# Substitutions in a minibinder against an MntA family antitoxin

The target is the MntA family adenylyltransferase antitoxin of a type VII toxin-antitoxin system from Fusobacteriaceae.

Target sequence: MRENSQFISSEQVQDYIEKIIKYFSDKEKIKKIDGVYIFGSISRGELREESDIDIAVIGDFNFSDKLDFICDLENFLEKKVDLIDFNNSNLNFQAEIITNGRLIYCLDIEKNDLLEYKILAKYLVFEEDRKIVLDEIYKRGSVFNEKSGIK

Starting binder sequence: MDKVKILIKLLNLVIRFLPRNKKSTKGKIARIRARRALRKLEKGGDNADVDEVEKFFLTDIPEYIEELLQ

Backbone model:
């Protein structure tokens, strides 16, 4: 039954966020965790009861750790969690999370600010380089077509 | 991805890096330029304003950031 689904209250959303912060701030579990973002519907205030909570985690952890985080958080929140390894995400997705998501926990704010700067600056340069390369390919393709049409 | 959103985020990051009470004249000038650029974009800057801010990050700011990191 989906016709009656409404956004979860801002108070309940804040409770989820506080619990996520509490989970990751436990130094015994998360000394390898540098930062945590929420993104997707929870970050836009559009979380529904059936929605997964989208979380991105910056740190040095393996796949087994990731599964433990998911299991622990789903038990703690009593809600489904979709957890992303930020460092293994592509540049476009990293830029999306930084720009449209919300940083809710970090170990060192100055280090995290520098990381965000480096990623977003790289994203801008990458997009400019892509544009230059595509323009050159189009330009060379036009020359080849003109030459082949002679005979 | 919305380039204006990215540039606004970058400008806010630069403002946080740049010294407020330090002796660095280059840092103070860069911070003033970043604040002016942010104000232009938040007021709905045109394409020329966006290009100018993007050029700022591609040319002027990297040199200063490199100095801070050394």
């Amino acid at each position: 039954m989906r016709e009656n689904s409404q956004f979860i209250s801002s108070e309940q959303v804040q409770d989820y966020i506080e619990k996520i912060i509490k989970y990751f701030s436990d130094k015994e579990k998360i000394k390898k965790i540098d930062g945590v973002y929420i993104f997707g519907s929870i970050s836009r205030g559009e979380l529904r009861e059936e929605s997964d909570i989208d979380i991105a985690v910056i740190g040095d952890f393996n796949f087994s750790d990731k599964l433990d985080f998911i299991c622990d958080l789903e038990n703690f929140l009593e809600k489904k969690v979709d957890l992303i390894d930020f460092n293994n995400s592509n540049l476009n997705f990293q830029a999306e999370i930084i720009t449209n998501g919300r940083l809710i926990y970090c170990l060192d704010i100055e280090k995290n600010d520098l990381l965000e700067y480096k990623i977003l600056a790289k994203y801008l340069v990458f997009e400019e380089d892509r544009k230059i390369v595509l323009d050159e390919i189009y330009k060379r393709g036009s020359v080849f077509n003109e030459k082949s049409g002679i005979k | 991805m919305d380039k204006v959103k990215i540039l606004i985020k970058l400008l806010n990051l630069v403002i946080r890096f740049l010294p407020r009470n330090k002796k660095s004249t280059k840092g103070k000038i860069a911070r003033i330029r970043a604040r002016r650029a942010l104000r232009k974009l938040e007021k709905g800057g045109d394409n020329a304003d966006v290009d100018e801010v993007e050029k700022f990050f591609l040319t002027d700011i990297p040199e200063y950031i490199e100095e801070l990191l050394q």

All structures and outcomes below reflect a computational model's view of the interface, not laboratory measurements.

## Design 1

K5→E/R16→M is predicted to render the binder far less potent at binding the target. In the starting binder's helix 1, K5 rests against target T99 and hydrogen-bonds to N100, while R16 forms a salt bridge with target D113. The variant cannot be placed reliably. Losing the charge pair with D113 is a plausible cause, although the two substitutions are not separated here. The starting design remains the current lead.

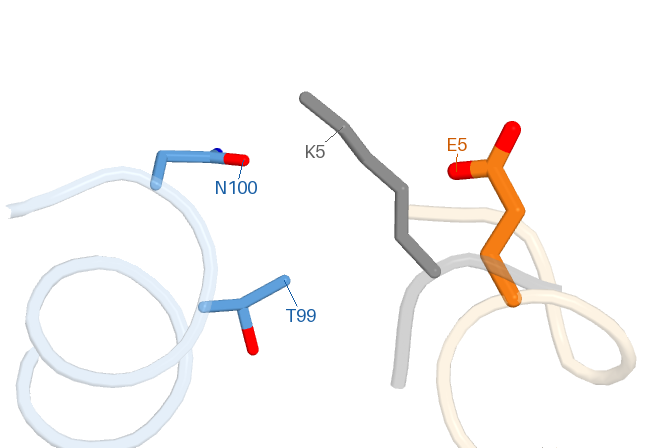
Binder K5→E beside target T99 and N100, with the old side chain gray, the new one orange and target residues blue. The close-ups each come from a single predicted structure, whose polar contacts are dashed; the discussion ignores those that don't recur across predictions.

## Design 2

With L10→M/E52→A/L58→T/I65→L swapped in, the design ends up a stronger predicted binder. On helix 1, M10 keeps leucine's contacts with target Y117, L120 and L124 and also reaches A121, suggesting that flexible methionine fits this hydrophobic patch more fully. On helix 3, T58 and L65 retain their respective target partners, V125 and Y117, and position 52 stays off the interface. No substitution is isolated, and all four are carried forward.

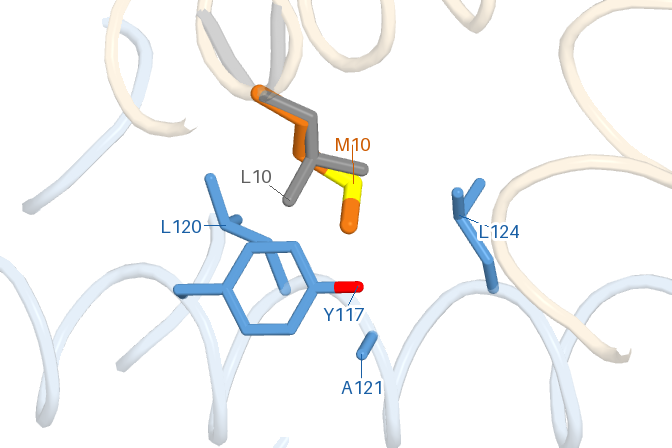
Binder L10→M with target Y117, L120, A121 and L124.

## Design 3

For the K9→D/M10→Q/R16→S/F57→Y variant, predicted binding deteriorates sharply. In the current lead, K9 and R16 form salt bridges with target E116 and D113, M10 sits in the hydrophobic patch, and F57 leans on target Y117. No dependable pose emerges for the variant. Removing both positive charges, adding an acid near E116 and making position 10 polar could all contribute. The current lead is kept.

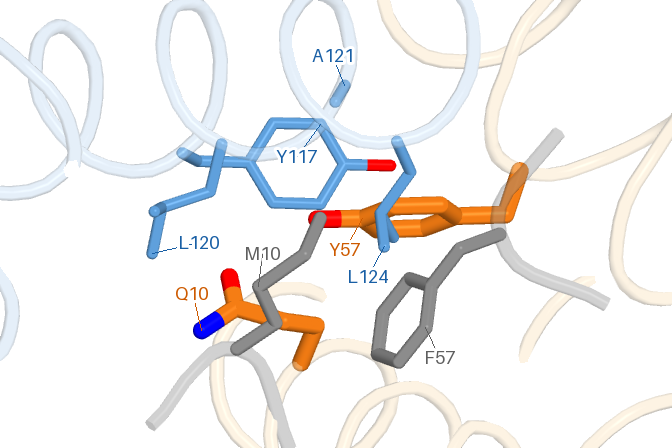
Binder M10→Q/F57→Y with target Y117, L120, A121 and L124.

## Design 4

The K3→Q/L13→Q/R20→F/L69→I variant loses much of its predicted affinity. In the current lead, L13 lies against target D113, E116 and Y117, and L69 against target L114 and K118, whereas K3 and loop residue R20 make little or no contact. The variant's binding mode is uncertain, but a polar amide may be a poor replacement for leucine at central position 13. Nothing is carried forward.

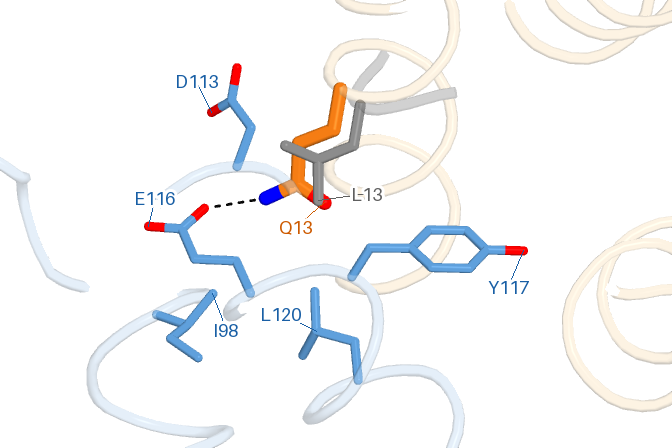
Binder L13→Q with target I98, D113, E116, Y117 and L120.

## Design 5

M1→R/K3→F/L69→P renders the binder less potent in the model. Binder M1 covers target A95, E96, T99 and Y123, and L69 meets target L114 and K118, but neither R1 nor P69 holds a steady contact. F3 engages target L124 more fully than lysine does, yet the pose shifts and binder T58 leaves target V125. Losing contacts at both ends of the chain probably outweighs that gain. The current lead stands.

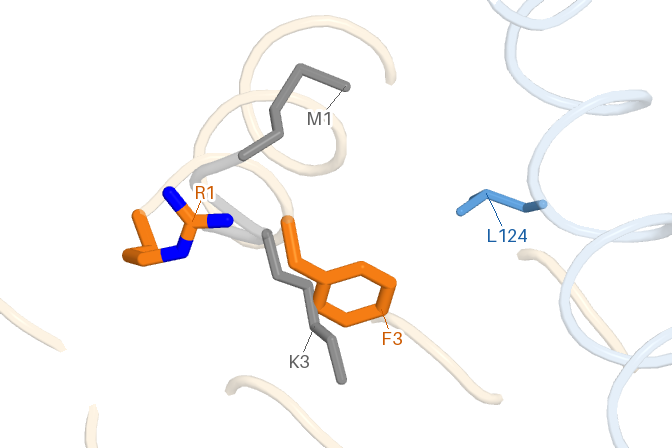
Binder M1→R/K3→F with target L124, the old binder superimposed on the new pose.

## Design 6

Swapping in I6→V/F57→L/I61→V gives a stronger predicted binder. V6 keeps target L120, Y123 and L124 but gives up T99. L57 and V61 both stay against target Y117, and the backbone of L57 now hydrogen-bonds to it. Binder P62 also gains contact with Y117, and binder L65 with target L114. Smaller side chains may let helix 3 settle closer, though their separate effects are unknown. This design becomes the current lead.

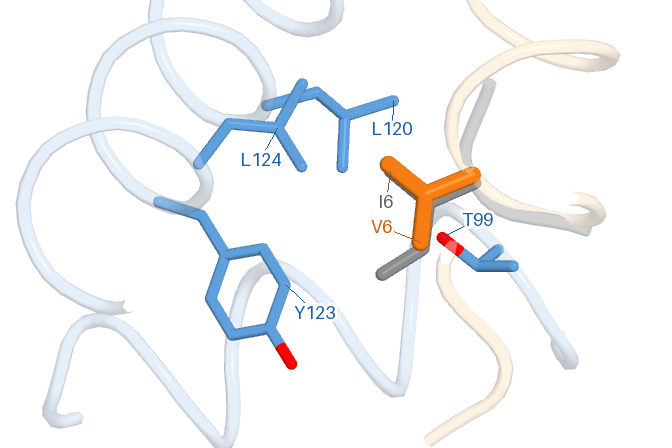
Binder I6→V with target T99, L120, Y123 and L124.

## Design 7

For the M1→F/V6→I/V14→A variant, binding is expected to persist about unchanged. F1 retains target A95, E96 and Y123 but not T99, I6 has the same partners as valine, and A14 only grazes target Y117, where valine sits firmly. Unless opposing effects cancel, these positions tolerate some variation in nonpolar size. The substitutions are not adopted.

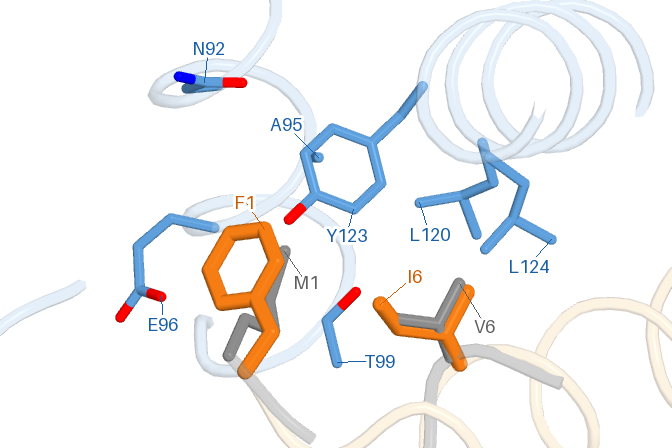
Binder M1→F/V6→I with target A95, E96, T99, L120, Y123 and L124.

## Design 8

The K5→G/L13→Y/R20→H/L69→F variant suffers a large loss of computed affinity. G5 gives up target T99 and N100, while H20 and F69 keep their predecessors' contacts. Y13 retains leucine's partners and adds a hydrogen bond to target E116. However, binder K9 loses its salt bridge to E116 and its contact with target L120, and binder V6 loses target Y123. The bulky tyrosine may displace K9, and glycine may destabilize helix 1. The current lead is unchanged.

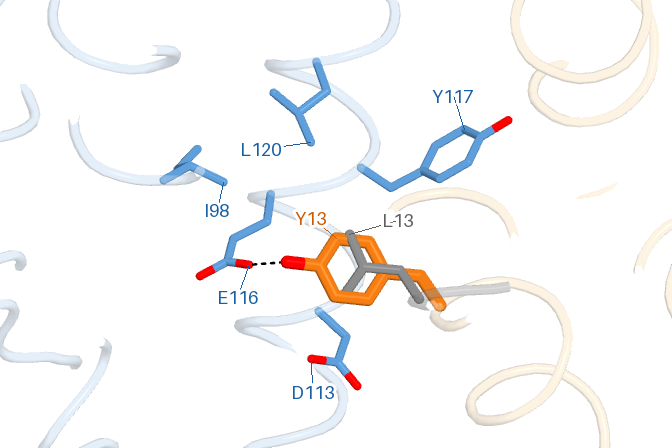
Binder L13→Y with target I98, D113, E116, Y117 and L120.

## Design 9

L7→F/V14→A/T58→M/V61→D is predicted to make the binder far less potent. In the current lead, L7 contacts target L124, T58 contacts target L124 and V125, and V14 and V61 both meet target Y117. The variant has no reliable placement. Since A14 is tolerated in design 7, suspicion falls on burying the charge of D61 against an aromatic ring, or on crowding near L124. The current lead is retained.

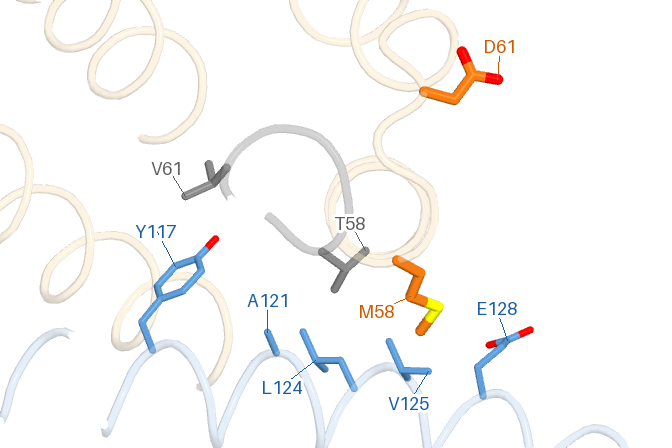
Binder T58→M/V61→D with target Y117, A121, L124, V125 and E128, the variant superimposed on the earlier design's pose.

## Design 10

With F17→L/D46→P/L57→F/E63→A swapped in, the design ends up a weaker predicted binder. L17, on helix 1, keeps target D113 and adds L114, while positions 46 and 63 remain off the interface. F57 keeps the backbone hydrogen bond to target Y117 but no longer nestles against it. Binder V6 and L65 lose target Y123 and L114, respectively. The larger residue at 57 may loosen the fit of helix 3, although other causes are not excluded. None of these substitutions is kept.

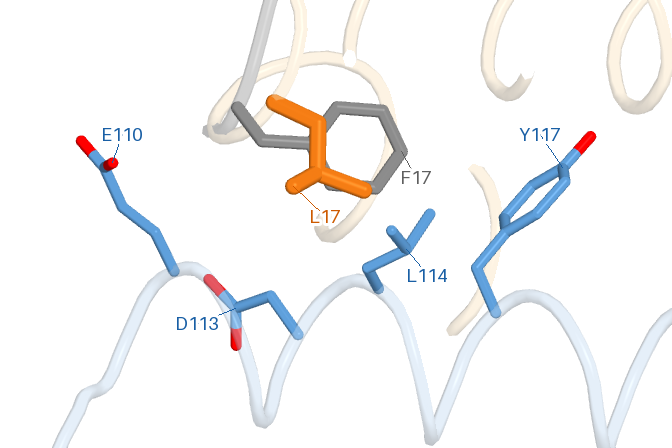
Binder F17→L with target E110, D113, L114 and Y117.

## Design 11

For the L13→S/F17→Y variant, modelled binding deteriorates greatly. S13 loses target E116 and merely brushes D113 and Y117, while Y17 trades target D113 for E110. Binder V6 and L65 again lose target Y123 and L114. Serine is probably too small and polar to fill leucine's place, though the tyrosine may share responsibility. The current lead stays.

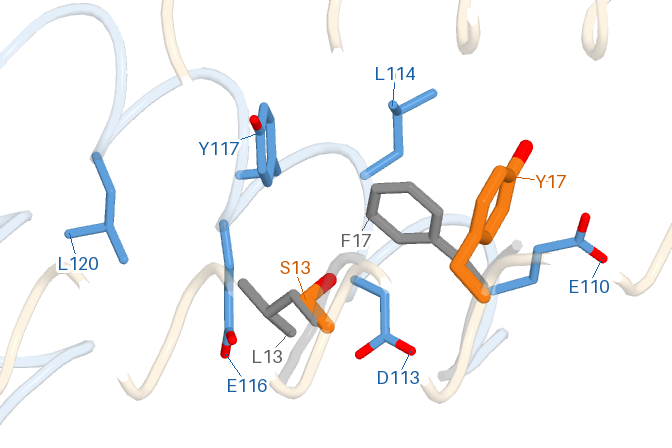
Binder L13→S/F17→Y with target E110, D113, L114, E116 and Y117.

## Design 12

The M1→P/K40→R variant gains predicted affinity. P1 covers the same target residues as methionine, namely A95, E96, T99 and Y123, and position 40 on helix 2 has no lasting contact before or after. Binder V6 exchanges target Y123 for T99. These contacts do not clearly explain the gain. Both substitutions enter the current lead.

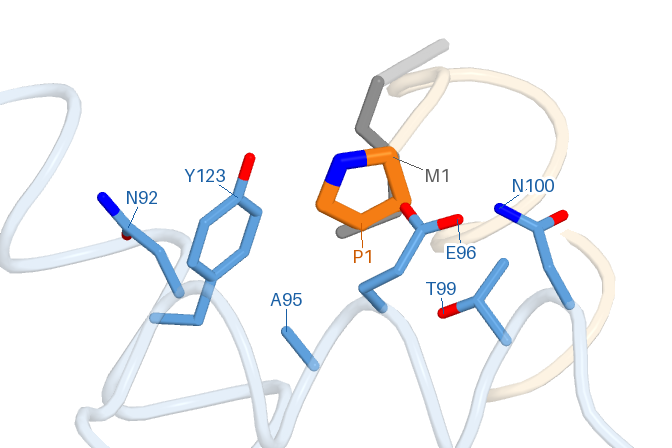
Binder M1→P with target A95, E96, T99 and Y123.

## Design 13

K5→E/G45→D leaves the binder about equally potent in the prediction. E5 loses the hydrogen bond to target N100 and only skims T99, and loop position 45 stays out of contact. The contacts of K5 thus appear dispensable, which points to R16→M as the likelier problem in design 1, although the surrounding sequence differs. The current lead keeps K5 and G45.

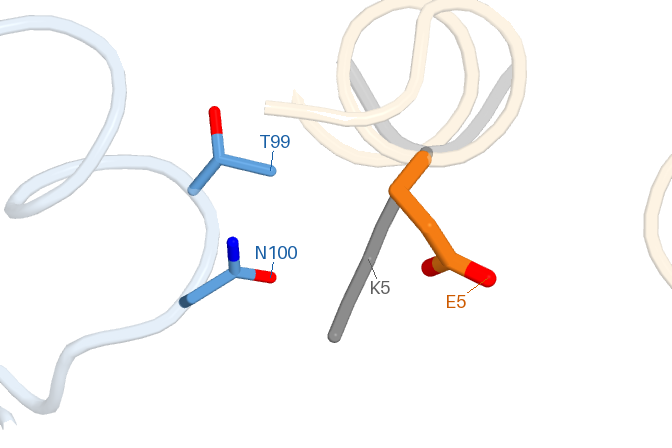
Binder K5→E with target T99 and N100.

## Design 14

Swapping in K3→L/F17→L/E54→K/L69→F yields a stronger binder in the model. On helix 3, K54 turns a like-charge approach to target E128 into a salt bridge, and F69 reaches target E110 and L114, whereas L69 in the current lead has no steady partner. These gains plausibly outweigh the lighter contact of L3 with target L124 and the loss of target Y117 by L17. Both L17 and F69 also occur in designs that fare worse, so neither guarantees improvement. All four substitutions are carried forward.

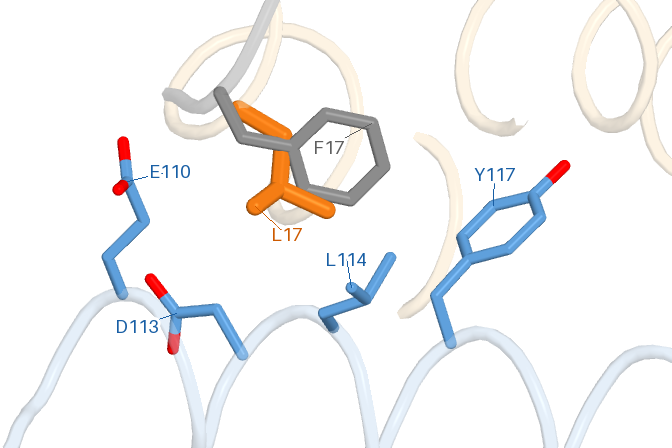
Binder F17→L with target E110, D113, L114 and Y117.

## Design 15

For the V14→T/P62→L variant, predicted binding improves. Binder P62 has only marginal contact with target Y117, whereas L62 lies against both Y117 and A121. T14 touches Y117 more lightly than valine does. Leucine probably adds nonpolar coverage and suits helix 3 better than proline, which lacks a backbone hydrogen-bond donor, but its effect is not isolated. This design becomes the current lead.

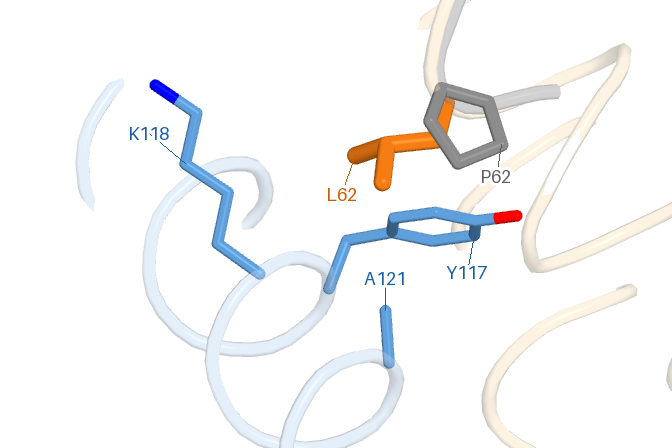
Binder P62→L with target Y117, K118 and A121.

## Design 16

The L13→N/R16→Y variant loses predicted affinity. N13 stays against target D113 and hydrogen-bonds to its backbone and to E116, but gives up Y117. Y16 rests on target E110 and D113 without arginine's salt bridge. The new contacts apparently do not repay the loss of hydrophobic packing and charge pairing, and the current lead is kept.

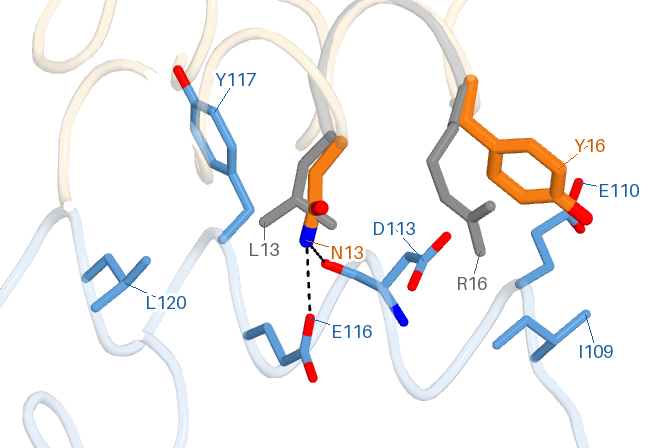
Binder L13→N/R16→Y with target E110, D113, E116 and Y117.

## Final design and target preferences

Design 15 is the best overall, with a confidently modelled interface and far better predicted binding than the starting design.

Final binder sequence: PDLVKVLIKMLNLTIRLLPRNKKSTKGKIARIRARRALRRLEKGGDNADVDAVKKFLTTDVLEYLEELFQ

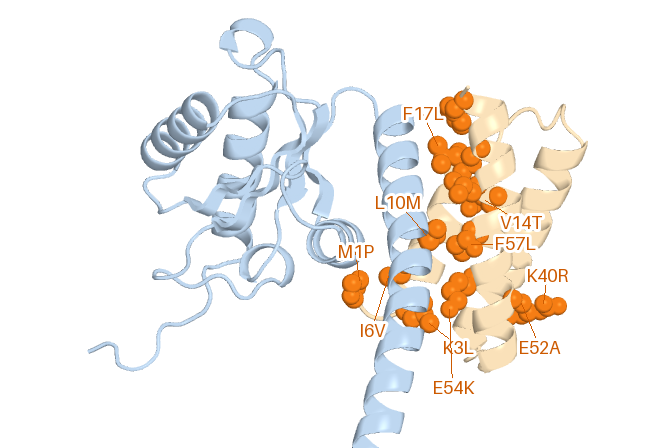
The final complex, with the target pale blue, the binder pale orange and side chains that differ from the start as orange spheres.

The predictions favor a binder whose helices 1 and 3 cover the target's hydrophobic stripe of L114, Y117, L120, A121 and L124, mostly with small or medium nonpolar side chains. Helix 1 supplies V6, M10, L13 and L17, and helix 3 supplies L57, V61, L62 and L65, with T58 beside target L124 and V125. Target Y117 is the hub, meeting both helices and hydrogen-bonding to the binder backbone at 57. At the chain ends, binder P1 covers target A95, E96, T99 and Y123, and binder F69 covers target E110 and L114.

Along the target's acidic edge, the predictions favor positive charge, with binder K9 paired to target E116 and binder R16 to target D113. Binder K54 avoids repulsion from target E128, although in the final model it lies against L124 without that salt bridge. Binder positions 5 and 14 appear more permissive.

Because substitutions always come in groups, individual preferences remain inferences. Still, every design that replaces binder L13 with a polar or aromatic residue, or removes R16, is predicted to bind less well, even where new hydrogen bonds form. The predictions also disfavor designs with an acid at binder position 9 or 61, or with both chain ends detached from the target.